# Fitting a minibinder to a plasmid activator protein

Let's begin with a phenylalanine. It sits just after a proline on a loop of our target, the plasmid replication, integration and excision activator from Pseudonocardiaceae. That loop and the neighbouring strands offered an oily patch with polar edges to a 76-residue minibinder. All the structures and binding effects here were computed, and none was measured in a laboratory.

The target sequence: MAIPAGHRFPITFDELFPQGFFVISVERGKDWVDGKSRDAVDKVSGRPVWVVQGTDPSAKGKNTGQVVKIAAEVQPVPPEVLAGTPFRPAVFTGLKVTPYVKDNWVTYTVWADEMVSPQQASRRGGSSPKSDGGSGQVAA

The starting design: SNFSKKQEKNLMFIFAGLFFDYLDGDITKKEAKKEFRQYIIDNGFPQKYLDKFKKSIVAYKKAKGLIGDDEEDDDD

This is the structural model for those sequences.
């Protein structure tokens, strides 16, 4: 089998989070290196790691906590709250999972390319009226 | 807030856990509110978070189309 340890398997948002995901915090990822806590860097992309902590409503009981990691130069911004609630619904693009064993259970590290609002995610259909971007902006 | 980032995250995880346990039908609204109130007391959080919990149920149900826009929480 040619799949290396730590391989990141693609998965869709709807498969992984069928009832959505609500963001609680976004923090700079950390490792331990030589006995010190340091800002984590994704070895695949070379980019900073950001840890999105949130709630997965499809998870059982009071253990709804879920982490999604994003490798990005700039800290991902949490989407706006759903009005009247403290919940920030998010959609993740480019989702991948890495399986590993923790306490005799299969567990998954979750990676994403981006965190967007549900409204941004839903705007992917059809032609966008903003297709004028980039062309003829600056003659260097 | 005077609370640490960890304390605030834990509060939000408990809030969300009880909230969705209620919406899924695993516990009653009364049980969810009672357990959340106890958590608030045990950890010294302001009682305003209990009001936020109750109001969030109504707001979420309205946003999901589970109750009408003119309906209100029939809270205890």
């Amino acid at each position: 089998m040619a799949i290396p340890a730590g391989h990141r398997f693609p998965i869709t948002f709807d498969e992984l989070f069928p009832q959505g995901f609500f963001v609680i915090s976004v923090e700079r990822g950390k490792d331990w290196v030589d006995g010190k806590s340091r800002d984590a860097v994704d070895k695949v992309s070379g980019r900073p790691v950001w840890v999105v902590q949130g709630t997965d409503p499809s998870a059982k009981g009071k253990n709804t906590g879920q982490v999604v990691k994003i490798a990005a130069e700039v800290q991902p911004v949490p989407p706006e709250v759903l009005a009247g609630t403290p919940f920030r619904p998010a959609v993740f693009t480019g989702l991948k999972v890495t399986p590993y064993v923790k306490d005799n259970w299969v567990t998954y590290t979750v990676w994403a390319d981006e965190m967007v609002s549900p409204q941004q995610a839903s705007r992917r259909g059809g032609s966008s009226p903003k297709s004028d971007g980039g062309s003829g902006q600056v003659a260097a | 807030s005077n609370f640490s980032k960890k304390q605030e995250k834990n509060l939000m995880f408990i809030f969300a856990g009880l909230f969705f346990d209620y919406l899924d039908g695993d516990i009653t609204k009364k049980e969810a509110k009672k357990e959340f109130r106890q958590y608030i007391i045990d950890n010294g959080f302001p009682q305003k978070y209990l009001d936020k919990f109750k109001k969030s149920i109504v707001a979420y149900k309205k946003a999901k189309g589970l109750i009408g826009d003119d309906e209100e929480d029939d809270d205890d």

At the start, the binder's first helix laid Phe15, Ala16, Phe19 and Phe20 against that phenylalanine, the target's Phe87. Its third helix followed the target's loop from Leu82 to Thr85.

## F19L and Y60W

With F19L and Y60W included, the binder was predicted to fall far short of the starting design. Its Phe19 had rested on the target's Phe87, and its Tyr60 on Leu82. The mutant had no reliable placement, so either shrinking the first side chain or enlarging the second may have spoiled the fit.

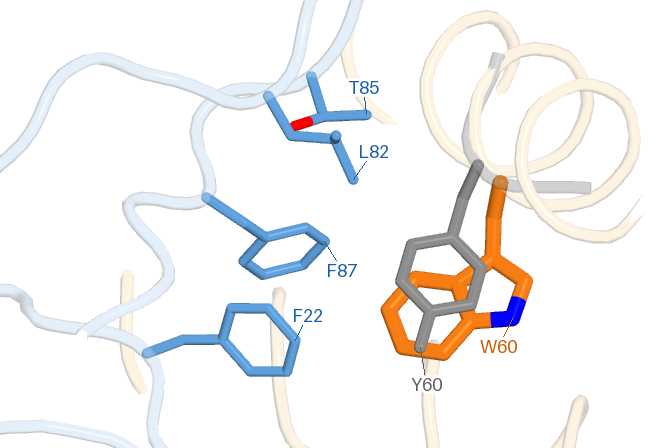
Y60W, laid onto the earlier pose near the target's Phe22, Leu82 and Phe87, with the old side chain gray, the new one orange and target residues blue. Each close-up shows one of several predicted models, with close polar atoms joined by dashes; only those that persist from model to model count as bonds in the text.

## I14K, D24N and K54E

The mutant with I14K, D24N and K54E was classed as raising predicted affinity. Binder positions 14 and 54 made no lasting target contact, before or after. Its Asp24 had only grazed the target's Gln19 and Pro57, whereas Asn24 hydrogen-bonded to the Pro57 backbone. An amide can donate a hydrogen bond where a carboxylate cannot, though that need not explain the gain. All three mutations were carried forward.

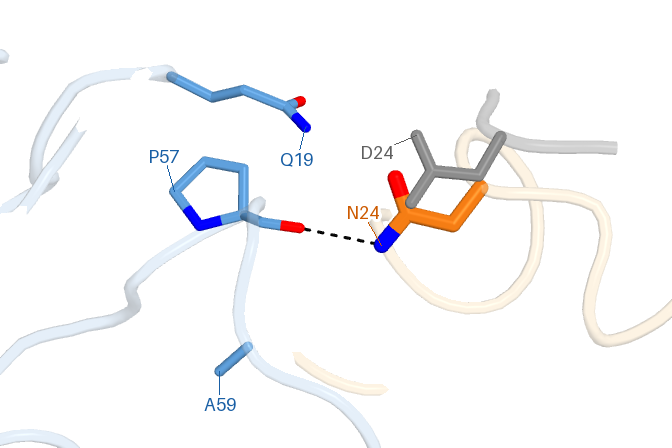
D24N beside the target's Gln19 and Pro57.

## A16S, F19Y and K55E

With A16S, F19Y and K55E in place, modelled binding was far weaker than for the best design so far. The binder's Ser16 kept alanine's contacts with the target's Thr55 and Phe87, adding a hydrogen bond to Thr55. Its Tyr19 still met Phe87, and position 55 still skimmed Gly84. Perhaps burying hydroxyls was costly, but the contacts show no clear cause.

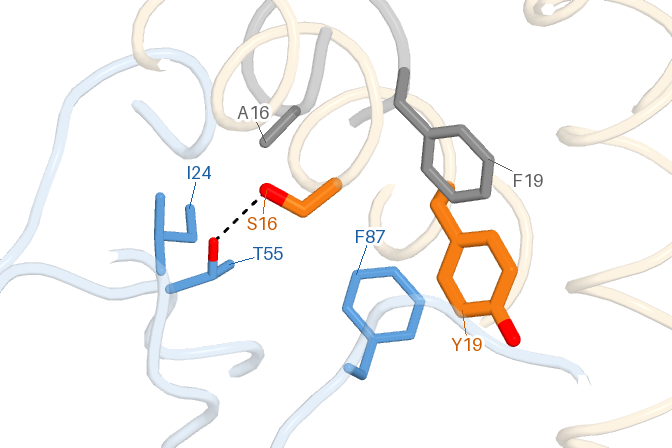
A16S and F19Y near the target's Ile24, Thr55 and Phe87.

## F20M and S56N

According to the model, F20M with S56N likely diminished binding greatly. The binder's Phe20 had nestled among the target's Phe22, Thr55, Pro57 and Phe87, while its Ser56 touched Thr85. No dependable pose emerged. Flexible methionine may be a poor substitute for a flat ring, although either mutation could be responsible.

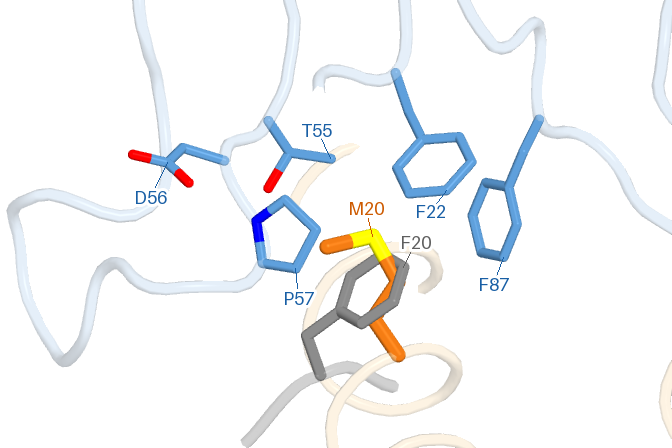
F20M among the target's Phe22, Thr55, Pro57 and Phe87.

## A16R and S56N

Carrying A16R and S56N, the binder was expected to trail the best design so far badly, and again its placement was uncertain. A long, charged arginine might not fit where the binder's Ala16 met the target's Thr55 and Phe87. But notice that S56N, next to the target's Thr85, was shared with the previous mutant and could explain both losses.

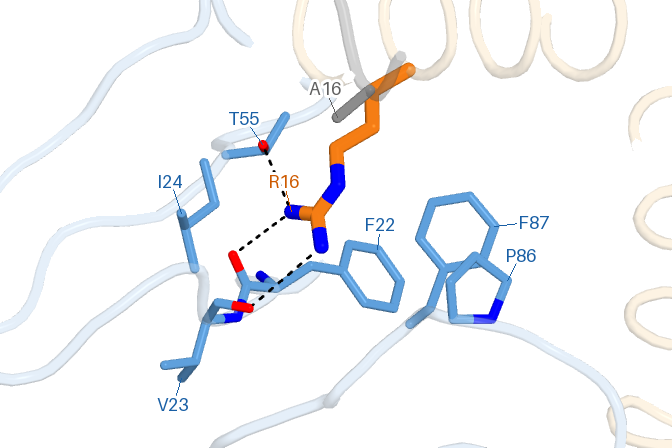
A16R near the target's Ile24, Thr55 and Phe87.

## K14T and G68S

The K14T and G68S mutant came out roughly neutral for predicted affinity. Neither binder position held on to the target with either residue, which probably explains the tolerance. Neither mutation was kept.

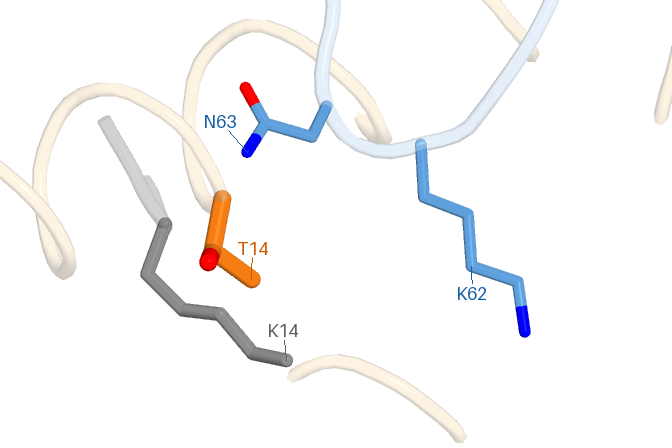
K14T with the target's Lys62 and Asn63.

## K9L, F15Y and D21E

With K9L, F15Y and D21E, computed binding was much weaker. The binder's Lys9 had formed a salt bridge with the target's Glu27 and a hydrogen bond with Gln53; leucine traded these for contact with Ile24. The binder's Tyr15 stayed against the target's Pro86 and Phe87, and its Glu21 gained a salt bridge to Lys62. Losing the lysine's polar links is a plausible cause.

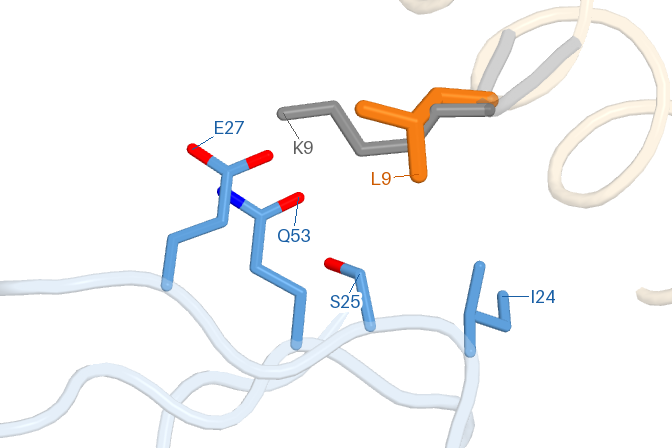
K9L near the target's Ile24, Glu27 and Gln53.

## K9F and D21E

The model suggested that K9F with D21E sharply reduced binding. The binder's Phe9 leaned on the target's Ser25 without the links to Glu27 and Gln53. Its Glu21, like the aspartate, only brushed Gly61 and Lys62, and its Phe20 left Thr55. This again suggests that position 9 needs its charge, though both mutants also carried D21E.

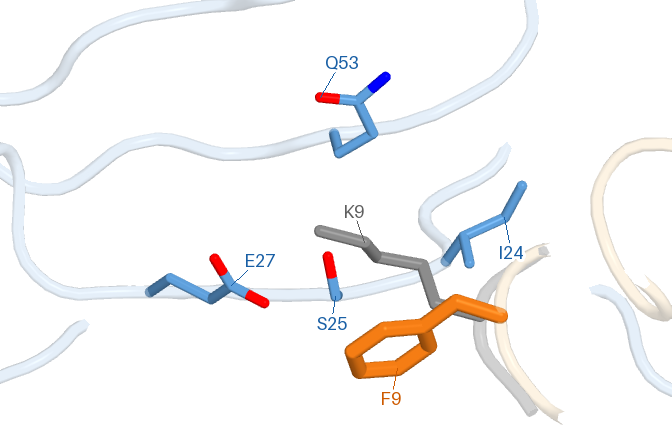
K9F near the target's Ser25, Glu27 and Gln53.

## N24D and K52E

With N24D and K52E included, the binder was predicted to track the best design so far closely. It gave up the hydrogen bond to the target's Pro57, but its Asp21, Asp24 and Asp26 all formed salt bridges with the target's Lys62, which its Phe20 also touched. Position 52 lost a faint contact with the target's Pro86. Exposed salt bridges compete with water and may have added little. Asn24 and Lys52 stayed.

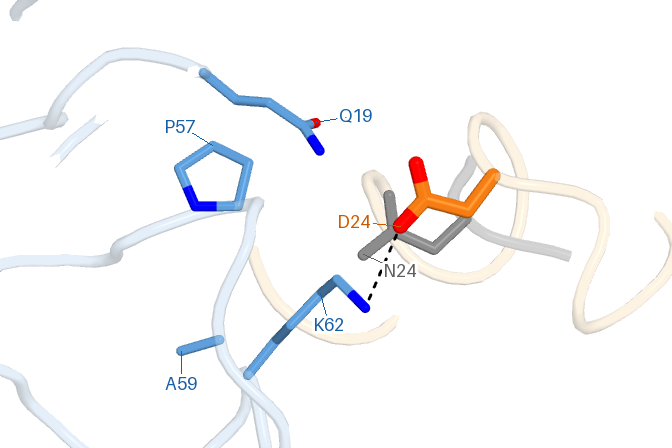
N24D near the target's Pro57 and Lys62.

## I27N

I27N was classed as about neutral for predicted affinity. This binder loop position had no persistent target contact as isoleucine or asparagine, and the isoleucine stayed.

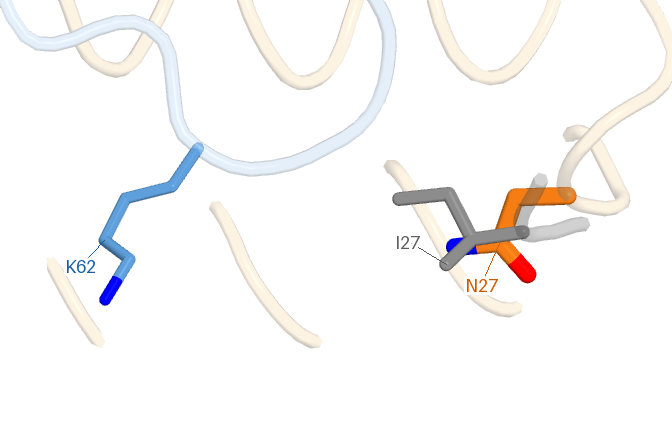
I27N with the target's Lys62.

## F13L and F15V

With F13L and F15V in place, predicted binding was far weaker. The binder's Phe13 had covered the target's Ile24, Gln53, Gly54 and Gly65, but leucine reached only Ile24. Glycines leave room for a ring to lie flat, which leucine probably could not imitate. The binder's Val15 lost Pro86 and hardly reached Phe87. Its Lys9 also let go of the target's Gln53, and its Ser56 of Thr85.

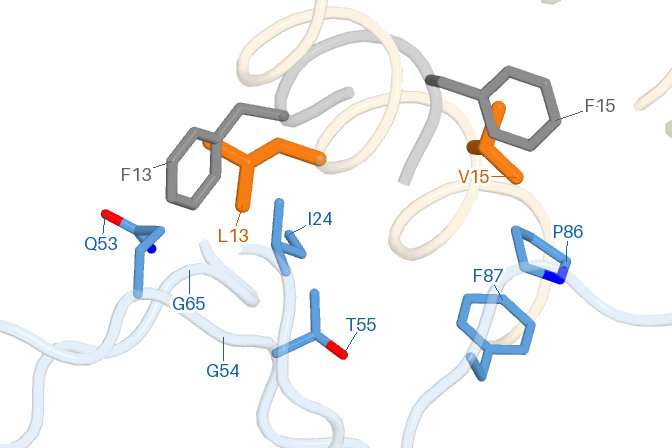
F13L and F15V near the target's Ile24, Gly54, Gly65, Pro86 and Phe87.

## A16Q and K52I

By the model's account, A16Q with K52I likely enhanced binding. The binder's Gln16 kept alanine's contacts, reached the target's Ile24 and hydrogen-bonded to Thr55. Its Ile52 settled against the target's Pro86, which lysine had only grazed, and its Lys9 gained contact with Ile24. Serine had also bonded to Thr55, so glutamine's reach or isoleucine's oily surface may have mattered more. Both mutations were carried forward.

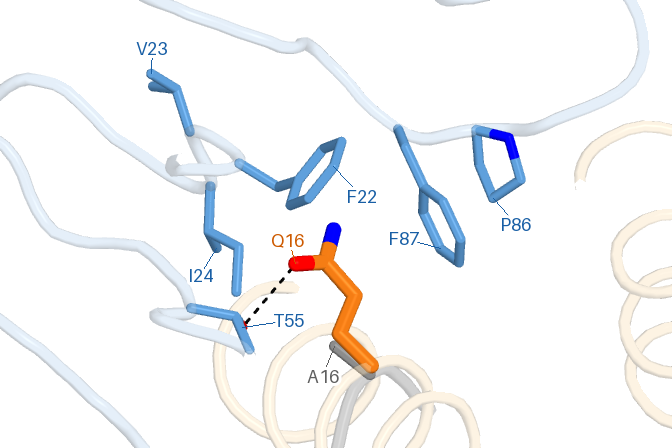
A16Q near the target's Ile24, Thr55 and Phe87.

## L23M

With L23M included, the binder was expected to outbind the best design so far. Neither leucine nor methionine made lasting contact with the target, and the binder's Phe20 actually lost touch with the target's Thr55. The contacts do not explain this gain. The mutation was kept.

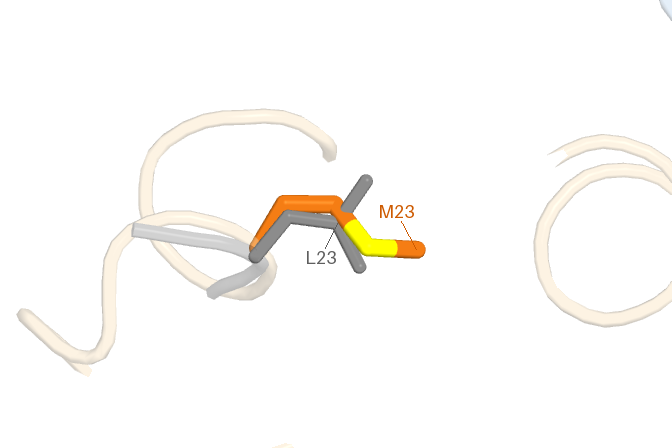
L23M, with no target residue close enough to be drawn.

## F13M and F19V

The F13M and F19V mutant was classed as greatly lowering predicted affinity. The binder's Met13 retained the target's Ile24 and Gln53 but uncovered Gly54 and Gly65, while its Val19 still touched Phe87. Its Phe20 regained the target's Thr55, but Lys9 lost its bond to Gln53, Ile52 left Pro86 and Ser56 left Thr85. Removing the rings seemingly loosened the wider interface.

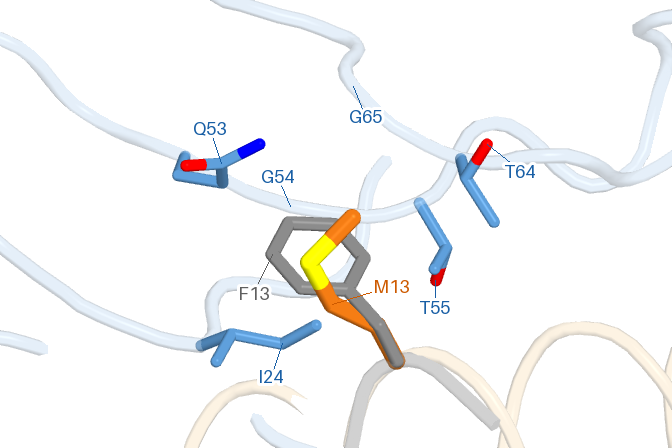
F13M near the target's Ile24, Gln53, Gly54 and Gly65.

## K55F

With K55F in place, modelled binding was weaker. Like lysine, the binder's Phe55 merely skimmed the target's Gly84, and its Phe20 regained Thr55. The ring may have been left exposed with nothing to grip.

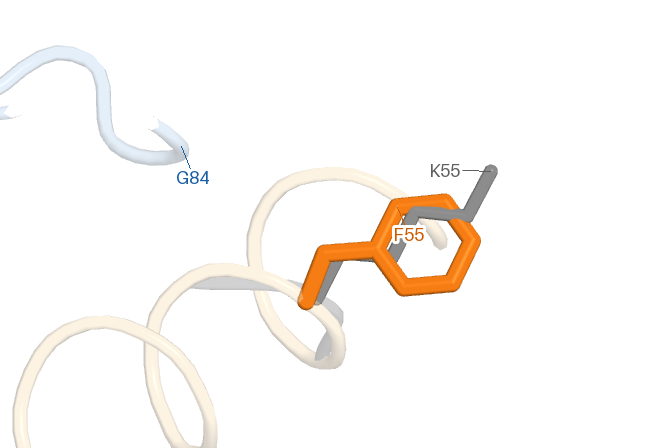
K55F beside the target's Gly84.

## F13K, Q16M and F20E

The model indicated that F13K, Q16M and F20E together severely diminished binding, and it found no trustworthy pose. Charges replaced the binder rings covering the target's Ile24 and Phe22. Methionine also could not reproduce the hydrogen bonds that the binder's Gln16 by then made to the target's Thr55 and Phe22 backbone. Any of these could have hurt.

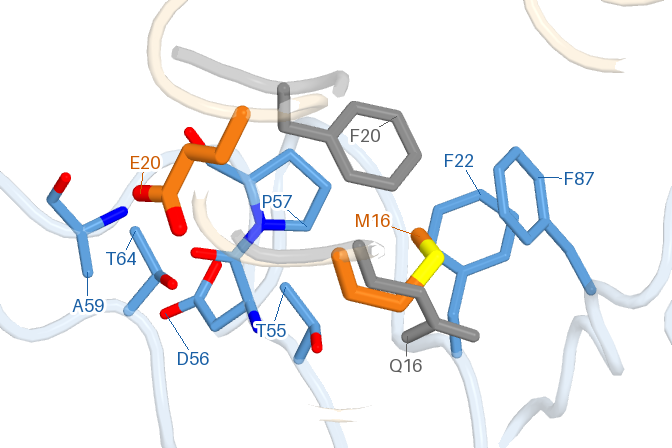
Q16M and F20E, laid onto the earlier pose near the target's Phe22, Thr55 and Phe87.

## F20E

Carrying F20E alone, the binder was predicted to fall far behind the best design so far, with no settled pose. So this mutation was sufficient by itself. The target's Phe22, Pro57 and Phe87 suited a ring but probably offered a carboxylate nothing in return for shedding its water.

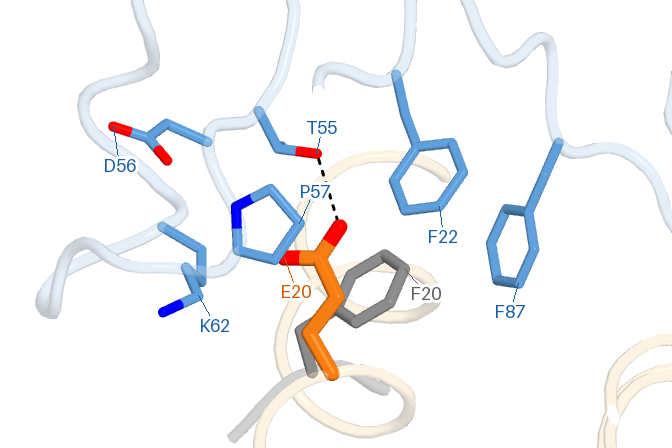
F20E among the target's Phe22, Pro57 and Phe87.

## K55Y

K55Y was classed as lowering predicted affinity. The binder's Tyr55 still only brushed the target's Gly84; its Phe20 regained Thr55, while its Tyr60 lost Leu82. As with phenylalanine, a ring here apparently found no useful partner.

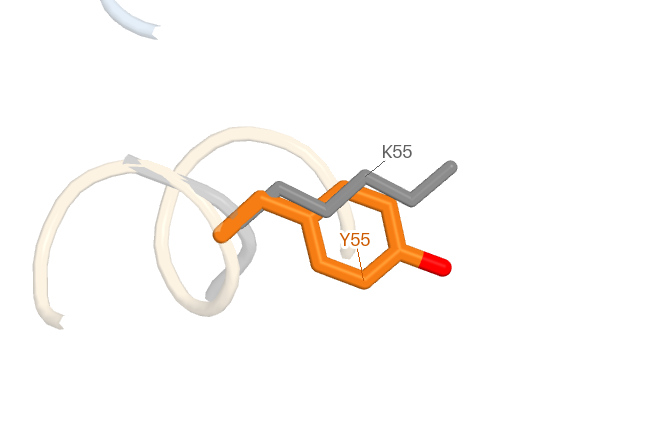
K55Y, with no target residue close enough to be drawn.

## What this target wants

The best design overall carried I14K, A16Q, L23M, D24N, K52I and K54E. It had a confidently modelled interface and was predicted to bind far better than the start.

Its sequence: SNFSKKQEKNLMFKFQGLFFDYMNGDITKKEAKKEFRQYIIDNGFPQKYLDIFEKSIVAYKKAKGLIGDDEEDDDD

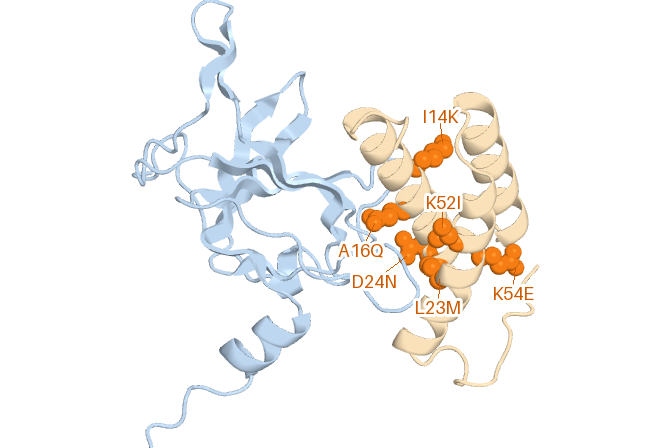
The final complex, with the target pale blue, the binder pale orange and side chains that differ from the start as orange spheres.

The predictions favor an aromatic first helix: Phe13 over the target's Ile24 and glycines, Phe15 and Phe19 around Phe87, and Phe20 among Phe22, Pro57 and Phe87. Between these, they favor the binder's Gln16 bonding to the target's Thr55 and Phe22 backbone, and at the edge, its Lys9 pairing with Glu27 and Gln53.

On the third helix, they favor keeping Ile52 against the target's Pro86, the small Ser56 against Thr85, and Tyr60 against Phe22 and Leu82. Methionine was preferred at binder position 23, for unclear reasons.

They argue against a negative charge at binder position 20 and aromatic rings at 55. Less certainly, since those mutations came in combinations, they also discourage shrinking the interface phenylalanines, making position 9 oily or putting asparagine at 56. Extra salt bridges to the target's Lys62 came with no predicted advantage.